# Designing a minibinder for a flavodoxin-like protein

The target is a flavodoxin-like domain-containing protein from a Brevibacterium species.

Target sequence: MLSACAPESTPATTSSKPAASGGGGRRSSRTLLVYFSRPGENYSYGDREWIDIGHTERVAGFIEDELSCETHRIHAADPYPEEYDPTVARNSREAEADARPQIAGELPDLADYDTLILGSPVWGSQAPMIMRTFIESVDLTGLSLYPFVTYAVSGLSGVDDDYAQALPGTTVGEGLAIQGEESAEAAPAVREWLTSSGF

Starting binder: MLTRKEREEKLQAFVKEGRKIRKQFLADVRSSDSEEDADELYERFYDDLKELYISYFGDPNPEYLDQIYAVFFQPQ

Backbone model:
Amino acid sequence: MLSACAPESTPATTSSKPAASGGGGRRSSRTLLVYFSRPGENYSYGDREWIDIGHTERVAGFIEDELSCETHRIHAADPYPEEYDPTVARNSREAEADARPQIAGELPDLADYDTLILGSPVWGSQAPMIMRTFIESVDLTGLSLYPFVTYAVSGLSGVDDDYAQALPGTTVGEGLAIQGEESAEAAPAVREWLTSSGF
Amino acid sequence: MLTRKEREEKLQAFVKEGRKIRKQFLADVRSSDSEEDADELYERFYDDLKELYISYFGDPNPEYLDQIYAVFFQPQ
């Protein structure tokens, strides 16, 4: 098992906050956590459940707790519906149109990082199309990318391969897949994944 | 009867192969300039997924449509 890093910052200044916050070892200060997450009405064991914090956001929280890394949440410029059925319909249209949904606000600057942890739900056996917008809008050449997903039934099943195909200049590690309904209990799996991934 | 772990492994393999079918379906929809009716593309997509399901799980049961929808059409 690879060594785990404790969350700890070692900035060049007098413990001021740099662009990369310090937790754990040196890798955590050069890591950016980016994710997209949709709260509201979500799939739950064959039914629907309203969640105030999206499953992907919950897993991202555990990663942030372990690494104390800088974190950026992706928001759609045109927010997804909170209702499940309209989201299904929109996801289908975006996939079929090969859409690049617009991201709200400024994108993070990757210049200070050599590692990206990239999270999303699984929508239709792939990452949501807004994740294509993100990876095409930033320069990931030379970075290591560690994907994670939250899913209902599909598992990881190739989202990491999709990123590797889209990003030939980026090293993509094996991803983490967490069942959404179990996201609240994901801390041990996150810890194990971060350790095995060299964090 | 399969164990829970064996069912999960079969499901992941089905998903992985079904993704290839879905990628082809999406490519066909995106490149179509009216050579093929959208209804025909969807029908072929469902037929291919059904055949794949049978290859992993045997004769379809009432839940196969739900599993196909949950994997290939629904946000999760």
């Amino acid at each position: 098992m690879l060594s785990a890093c404790a969350p700890e910052s070692t900035p060049a200044t007098t413990s001021s906050k740099p662009a990369a916050s310090g937790g754990g070892g040196r890798r955590s200060s050069r890591t950016l956590l980016v994710y997209f997450s949709r709260p509201g009405e979500n799939y739950s064991y064959g039914d629907r459940e309203w969640i105030d914090i999206g499953h992907t956001e919950r897993v991202a929280g555990f990663i942030e707790d372990e690494l104390s890394c800088e974190t950026h949440r992706i928001h759609a410029a045109d927010p997804y519906p909170e209702e499940y059925d309209p989201t299904v319909a929109r996801n289908s249209r975006e996939a079929e149109a090969d859409a690049r949904p617009q991201i709200a606000g400024e994108l993070p600057d990757l210049a200070d990082y050599d590692t990206l942890i990239l999270g999303s739900p699984v929508w239709g056996s792939q990452a949501p199309m807004i994740m294509r917008t993100f990876i095409e809008s930033v320069d990931l050449t030379g970075l290591s990318l560690y994907p994670f997903v939250t899913y209902a039934v599909s598992g990881l099943s190739g989202v990491d391969d999709d990123y590797a195909q889209a990003l030939p200049g980026t090293t993509v590690g094996e991803g983490l897949a967490i069942q959404g309904e179990e996201s609240a209990e994901a801390a041990p799996a996150v810890r194990e994944w971060l350790t095995s991934s060299g964090f | 009867m399969l164990t829970r772990k064996e069912r999960e492994e079969k499901l992941q393999a089905f998903v992985k192969e079904g993704r290839k079918i879905r990628k082809q379906f999406l490519a066909d929809v995106r490149s179509s300039d009216s050579e093929e009716d959208a209804d025909e593309l969807y029908e072929r997509f469902y037929d291919d997924l059904k055949e794949l399901y049978i290859s992993y799980f045997g004769d379809p049961n009432p839940e196969y449509l739900d599993q196909i929808y949950a994997v290939f059409f629904q946000p999760q």

Every structure here is predicted, and every outcome is inferred from those models rather than measured.

## The first helix and the tail

Round 1 changes the starting binder, our first reference, with R to L at position 19 and K to N at position 23. The pair is predicted to be strongly deleterious. Both original residues reach from the binder's first helix to form salt bridges with target D162, and R19 also hydrogen-bonds to the target backbone at S125, S157 and G158. The variant cannot be placed reliably, perhaps because those positive charges help anchor the helix.

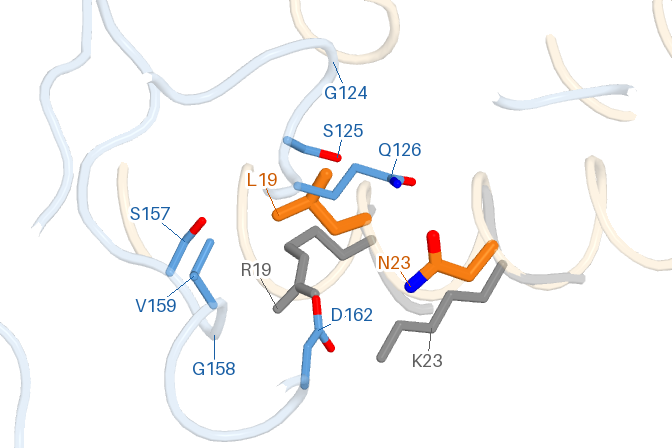
R to L at 19 and K to N at 23, overlaid on the reference pose near target S125 and D162, with old side chains gray, new ones orange and target residues blue. Dashes in these pictures mark polar contacts in a single prediction; the text goes by what most predictions agree on, which may be fewer bonds.

Round 2 tries L to S at position 26 and Q to A at position 76, and comes out far behind in the prediction. Serine keeps the first helix's contact with target E96 but loses A95. At the tail's tip, alanine retains a backbone hydrogen bond to target V122 while giving up those to A152 and S154. Either shortened side chain could be responsible.

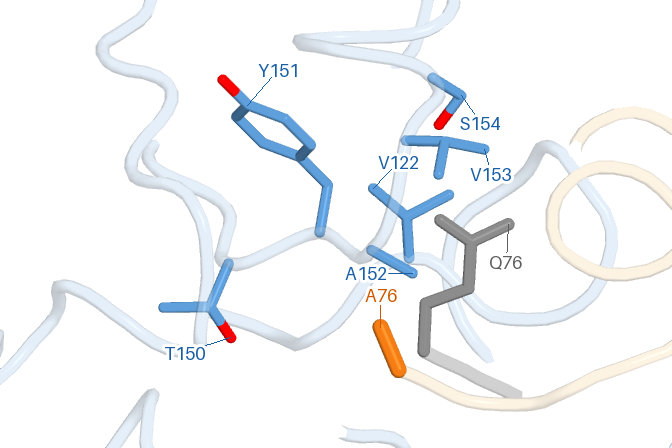
Q to A at 76, beside target V122, A152 and S154.

Round 3 makes V to I at position 29 and P to I at position 75, which is predicted to be beneficial. Binder I29 rests against target E96, as valine does. In the tail, I75 keeps proline's contacts with target Y84, T87, V88 and W123, adding N91 and a backbone hydrogen bond to Y84. Replacing proline frees a backbone NH, which may help, though neither mutation is tested alone. Both enter the reference.

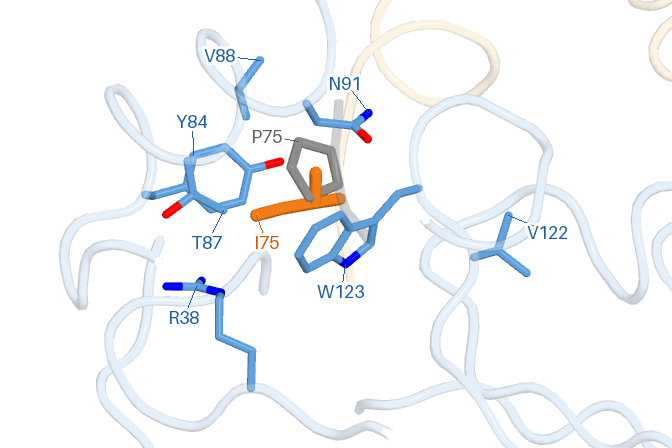
P to I at 75, among target Y84, V88, N91 and W123.

Round 4 combines L to F at position 26 with V to L at position 71, and falls far behind in the prediction. Binder F26 still meets target A95 and E96, while L71, in the third helix, touches target V153 but no longer pairs backbone to backbone with S125. Binder K23 also loses its salt bridge. The altered backbone pairing is one possible cause.

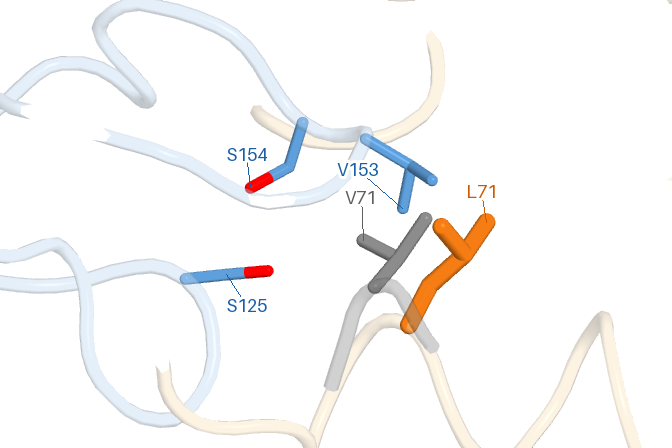
V to L at 71, near target S125 and V153.

Round 5, with R to T at position 22 and Q to N at position 76, is predicted to be deleterious. Binder R22 hydrogen-bonds to target Q126 and the G124 backbone, whereas threonine only grazes G124. Binder N76 trades bonds to target V122 and E181 for bonds to H55 and Y151. Shorter reach at either position may explain the result.

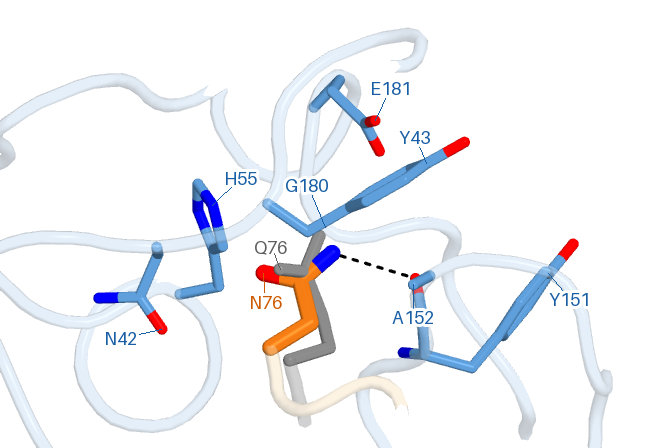
Q to N at 76, with target H55, Y151 and E181.

## Around target A95 to D98

Round 6 introduces R to A at position 22 and L to K at position 26. The prediction puts it far behind. Binder A22 has no lasting target contact, and R30 loses its salt bridge to target D98. The new lysine keeps leucine's packing and bonds to target Q126, but this apparently cannot compensate.

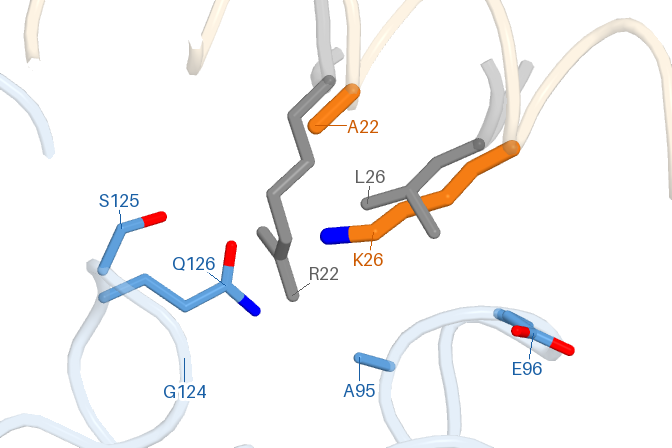
R to A at 22 and L to K at 26, facing target A95, E96, G124 and Q126.

Round 7 tests R to L at position 30 and Q to H at position 76, and is predicted to be neutral, so the reference stays. Leucine gives up arginine's hydrogen bonds and salt bridge but lies against target A97 and D98. Histidine loses glutamine's hydrogen bonds yet stays against target Y151 and A152, and binder A70 gains contact with target Y43. The new packing may offset the polar losses.

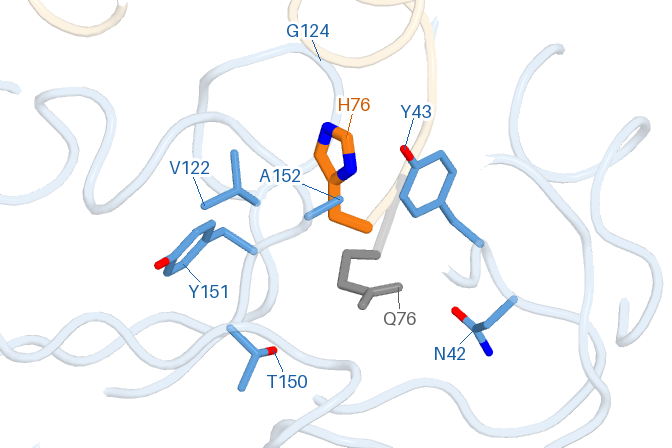
Q to H at 76, near target V122, Y151 and A152.

Round 8 pairs F to W at position 25 with L to D at position 26, a combination predicted to be strongly deleterious. Tryptophan makes fuller contact with target E96, but aspartate loses target A95, and binder R22 loses its hydrogen bonds. A negative charge beside the target's acidic E96 is a plausible liability.

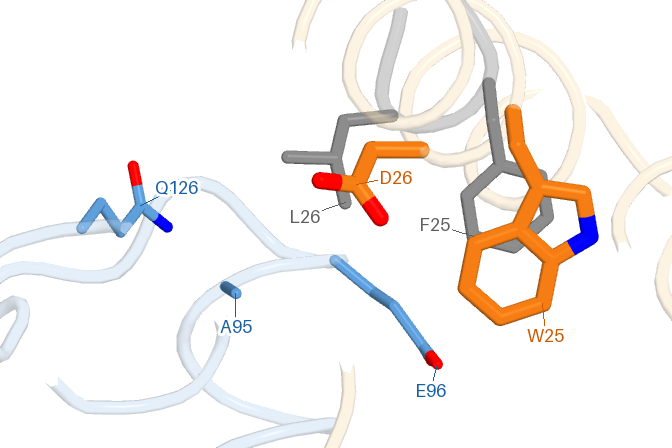
F to W at 25 and L to D at 26, beside target A95 and E96.

## Along the target loops at S125 and V153

Round 9 makes F to L at position 72 and Q to R at position 74, and lands far behind in the prediction. Binder L72 exchanges packing against target S125 for backbone hydrogen bonding. Binder R74 keeps its backbone bond to target G124 but leaves Y84 for Y43 and A152. Losing that hold on target Y84 may matter, as may the loss of phenylalanine's bulk.

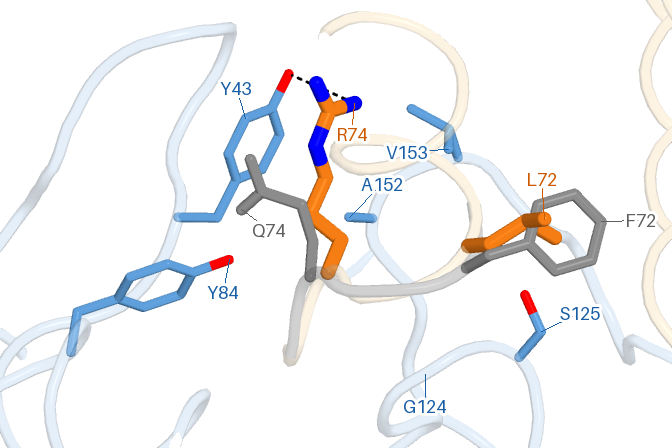
F to L at 72 and Q to R at 74, with target Y43, Y84 and S125.

Round 10 brings L to S at position 11 together with L to F at position 26. It is predicted to be strongly deleterious. Binder L11 only brushes target V153, serine makes no stable contact, and F26 keeps leucine's partners. These contacts explain little, though a polar serine might weaken the binder's own core.

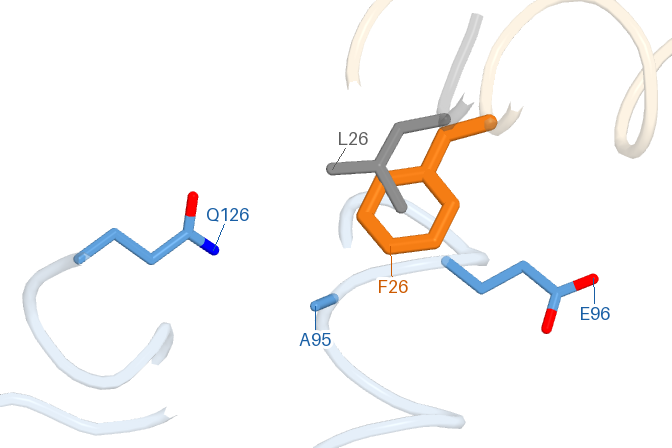
L to F at 26, next to target A95, E96 and Q126.

Round 11 tries R to A at position 22 with Q to Y at position 76, and also comes out far behind in the prediction. Alanine again loses the bonds to target G124 and Q126. Tyrosine leans on target Y43 and A152 without glutamine's hydrogen bonds. The repeated setback with alanine suggests that position 22 needs a long hydrogen-bond donor.

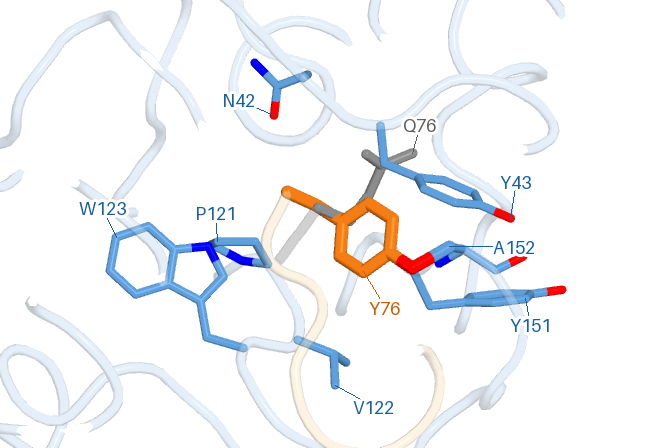
Q to Y at 76, near target Y43, V122 and A152.

Round 12 changes F to N at position 25 and A to S at position 70, and is predicted to be deleterious. Neither polar replacement holds a target contact, so alanine's packing against target V153 disappears. Binder R22 also loses its hydrogen bonds. Since binder F25 hardly reaches the target, any contribution it makes may come through supporting the fold.

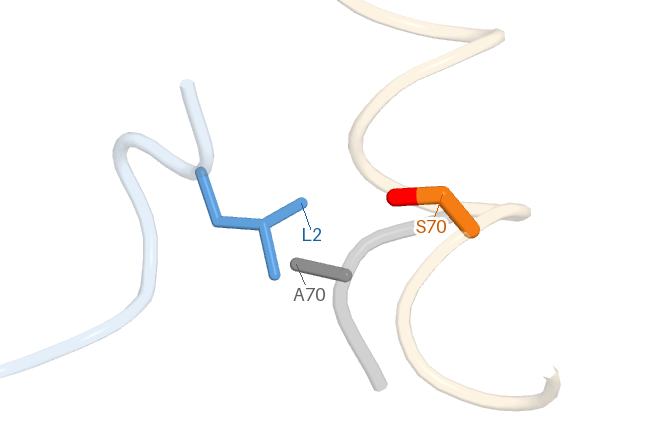
A to S at 70, with the old binder overlaid on the new pose and target L2 drawn.

Round 13 combines R to K at position 19 with L to F at position 26. The predicted effect is neutral, and neither is kept. Lysine preserves the salt bridge to target D162 and the bonds to the S125 and S157 backbone, while phenylalanine retains target A95 and E96. Binder K23 loses its salt bridge, as it does in rounds 4 and 10, so neither that loss nor F26 seems sufficient to explain those outcomes.

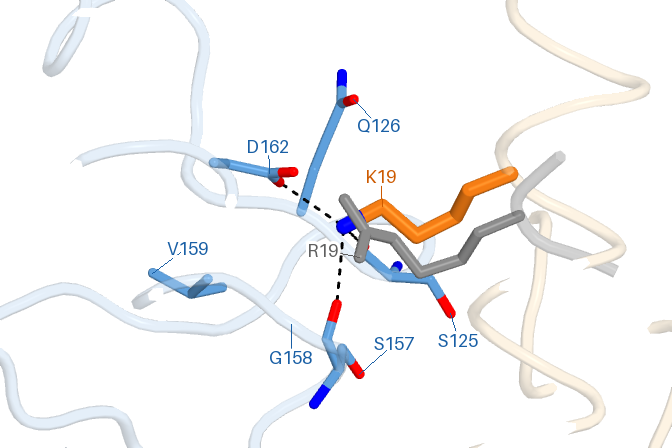
R to K at 19, among target S125, S157 and D162.

## The surface around target Y43 and Y84

Round 14 tests R to K at position 30 and I to W at position 75, and comes out behind in the prediction. Lysine keeps the salt bridge to target D98 but loses the bonds to the A95 and E96 backbone. Tryptophan merely skims the target, abandoning isoleucine's close packing, and binder Q74 loses its backbone bond to target G124. The large ring probably does not fit where isoleucine sits.

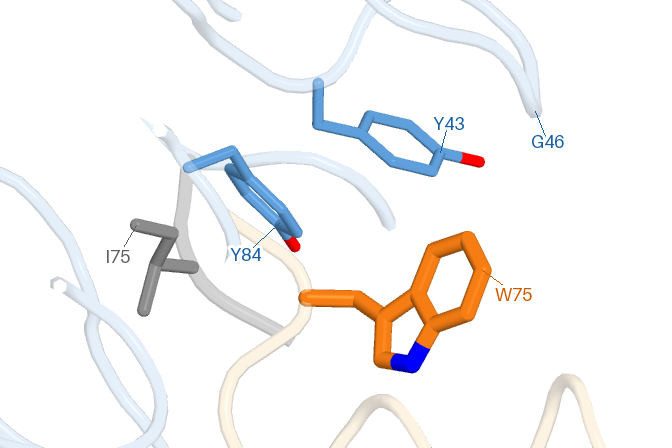
I to W at 75 near target Y43 and Y84, with the old binder overlaid on the new pose.

Round 15 makes A to L at position 70 and F to I at position 73, both in the third helix, and comes out ahead in the prediction. Leucine keeps target V153 and extends to Y43, while position 73 remains in only light contact. Binder Q76 gains hydrogen bonds to the target backbone at V153 and S154. Broader hydrophobic packing and a better-seated tail may both contribute, and the reference takes both mutations.

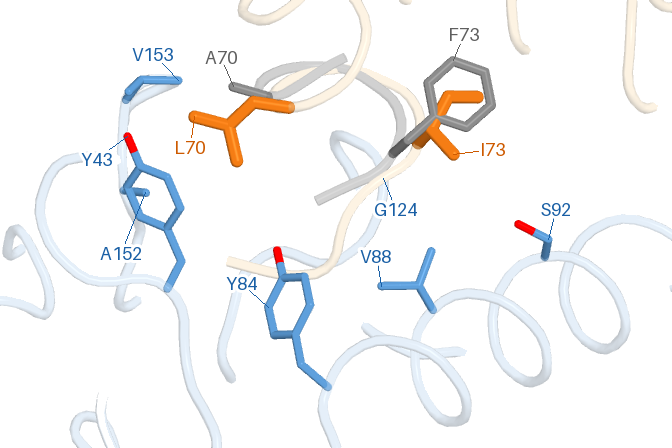
A to L at 70 and F to I at 73, with target Y43, V88 and V153.

## Polar contacts of the first helix and tail

Round 16 introduces R to M at position 4 and R to K at position 22. It is predicted to be neutral, leaving the reference unchanged. Methionine drops a salt bridge to target E8, which appears dispensable. Lysine loses target Q126 but still bonds to the G124 backbone, something neither alanine nor threonine manages here.

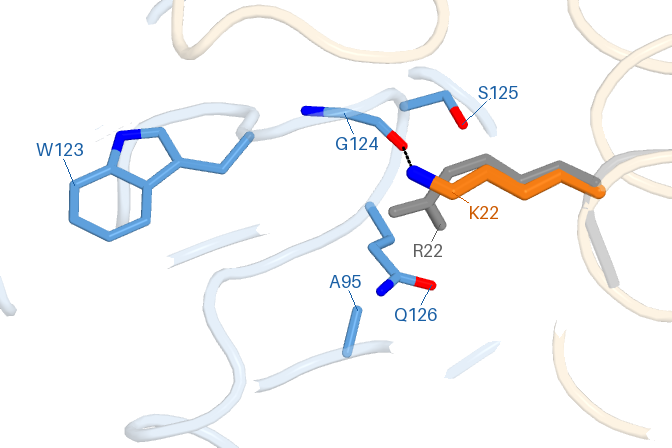
R to K at 22, facing target G124 and Q126.

Round 17 pairs F to V at position 57 with Q to A at position 76, and is predicted to be strongly deleterious. Alanine loses glutamine's hydrogen bonds to target A152, V153 and S154. Position 57, in the binder's second helix, has no persistent target contact either way, though shrinking it could disturb the fold. The two effects cannot be separated.

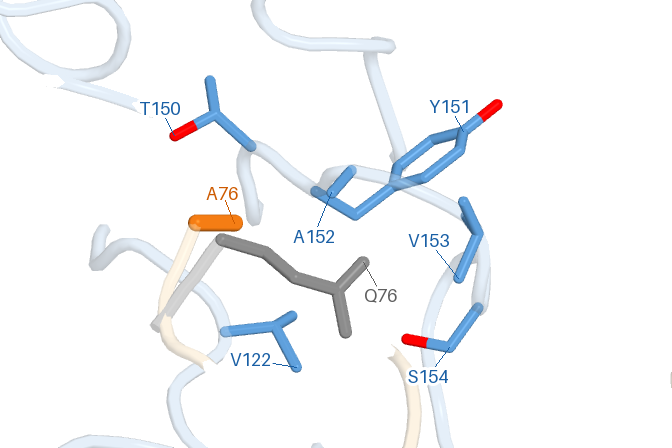
Q to A at 76, alongside target A152, V153 and S154.

## What this target wants

The best design comes from round 15 and is far ahead of the start in the prediction, with a confidently modelled interface. It carries V to I at position 29, A to L at position 70, F to I at position 73 and P to I at position 75.

Final binder: MLTRKEREEKLQAFVKEGRKIRKQFLADIRSSDSEEDADELYERFYDDLKELYISYFGDPNPEYLDQIYLVFIQIQ

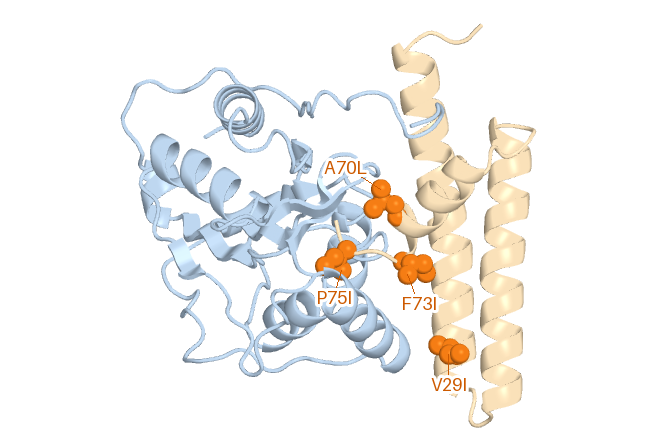
The final complex, with the target pale blue, the binder pale orange and side chains that differ from the start as orange spheres.

Because mutations come in pairs, preferences at single positions are inferences. On the binder's first helix, the predictions favor long, positively charged side chains at 19 and 22, reaching target D162 and the backbone at G124 and S125. Arginine or lysine appears to serve. They also favor hydrophobic residues at 26 and 29, against the target's A95 and E96 patch, while the charges at binder positions 4 and 30 look negotiable.

In the third helix and tail, the predictions favor leucine at 70 against target Y43 and V153, accompanied by isoleucine at 73. Binder V71, F72 and Q74 are best retained along target S125, G124 and Y84. Isoleucine suits position 75, beside target V88 and W123, and glutamine at 76 bonds to the target loop from A152 to S154, although histidine is tolerated in one pairing.

The predictions argue against removing the charges at 19 and 23 together, short side chains at 22, serine or aspartate at 26, tryptophan at 75, and alanine, asparagine or tyrosine at 76. They also favor leaving binder L11, F25 and F57 in place, since hydrophobic residues that scarcely meet the target may still hold the binder in shape.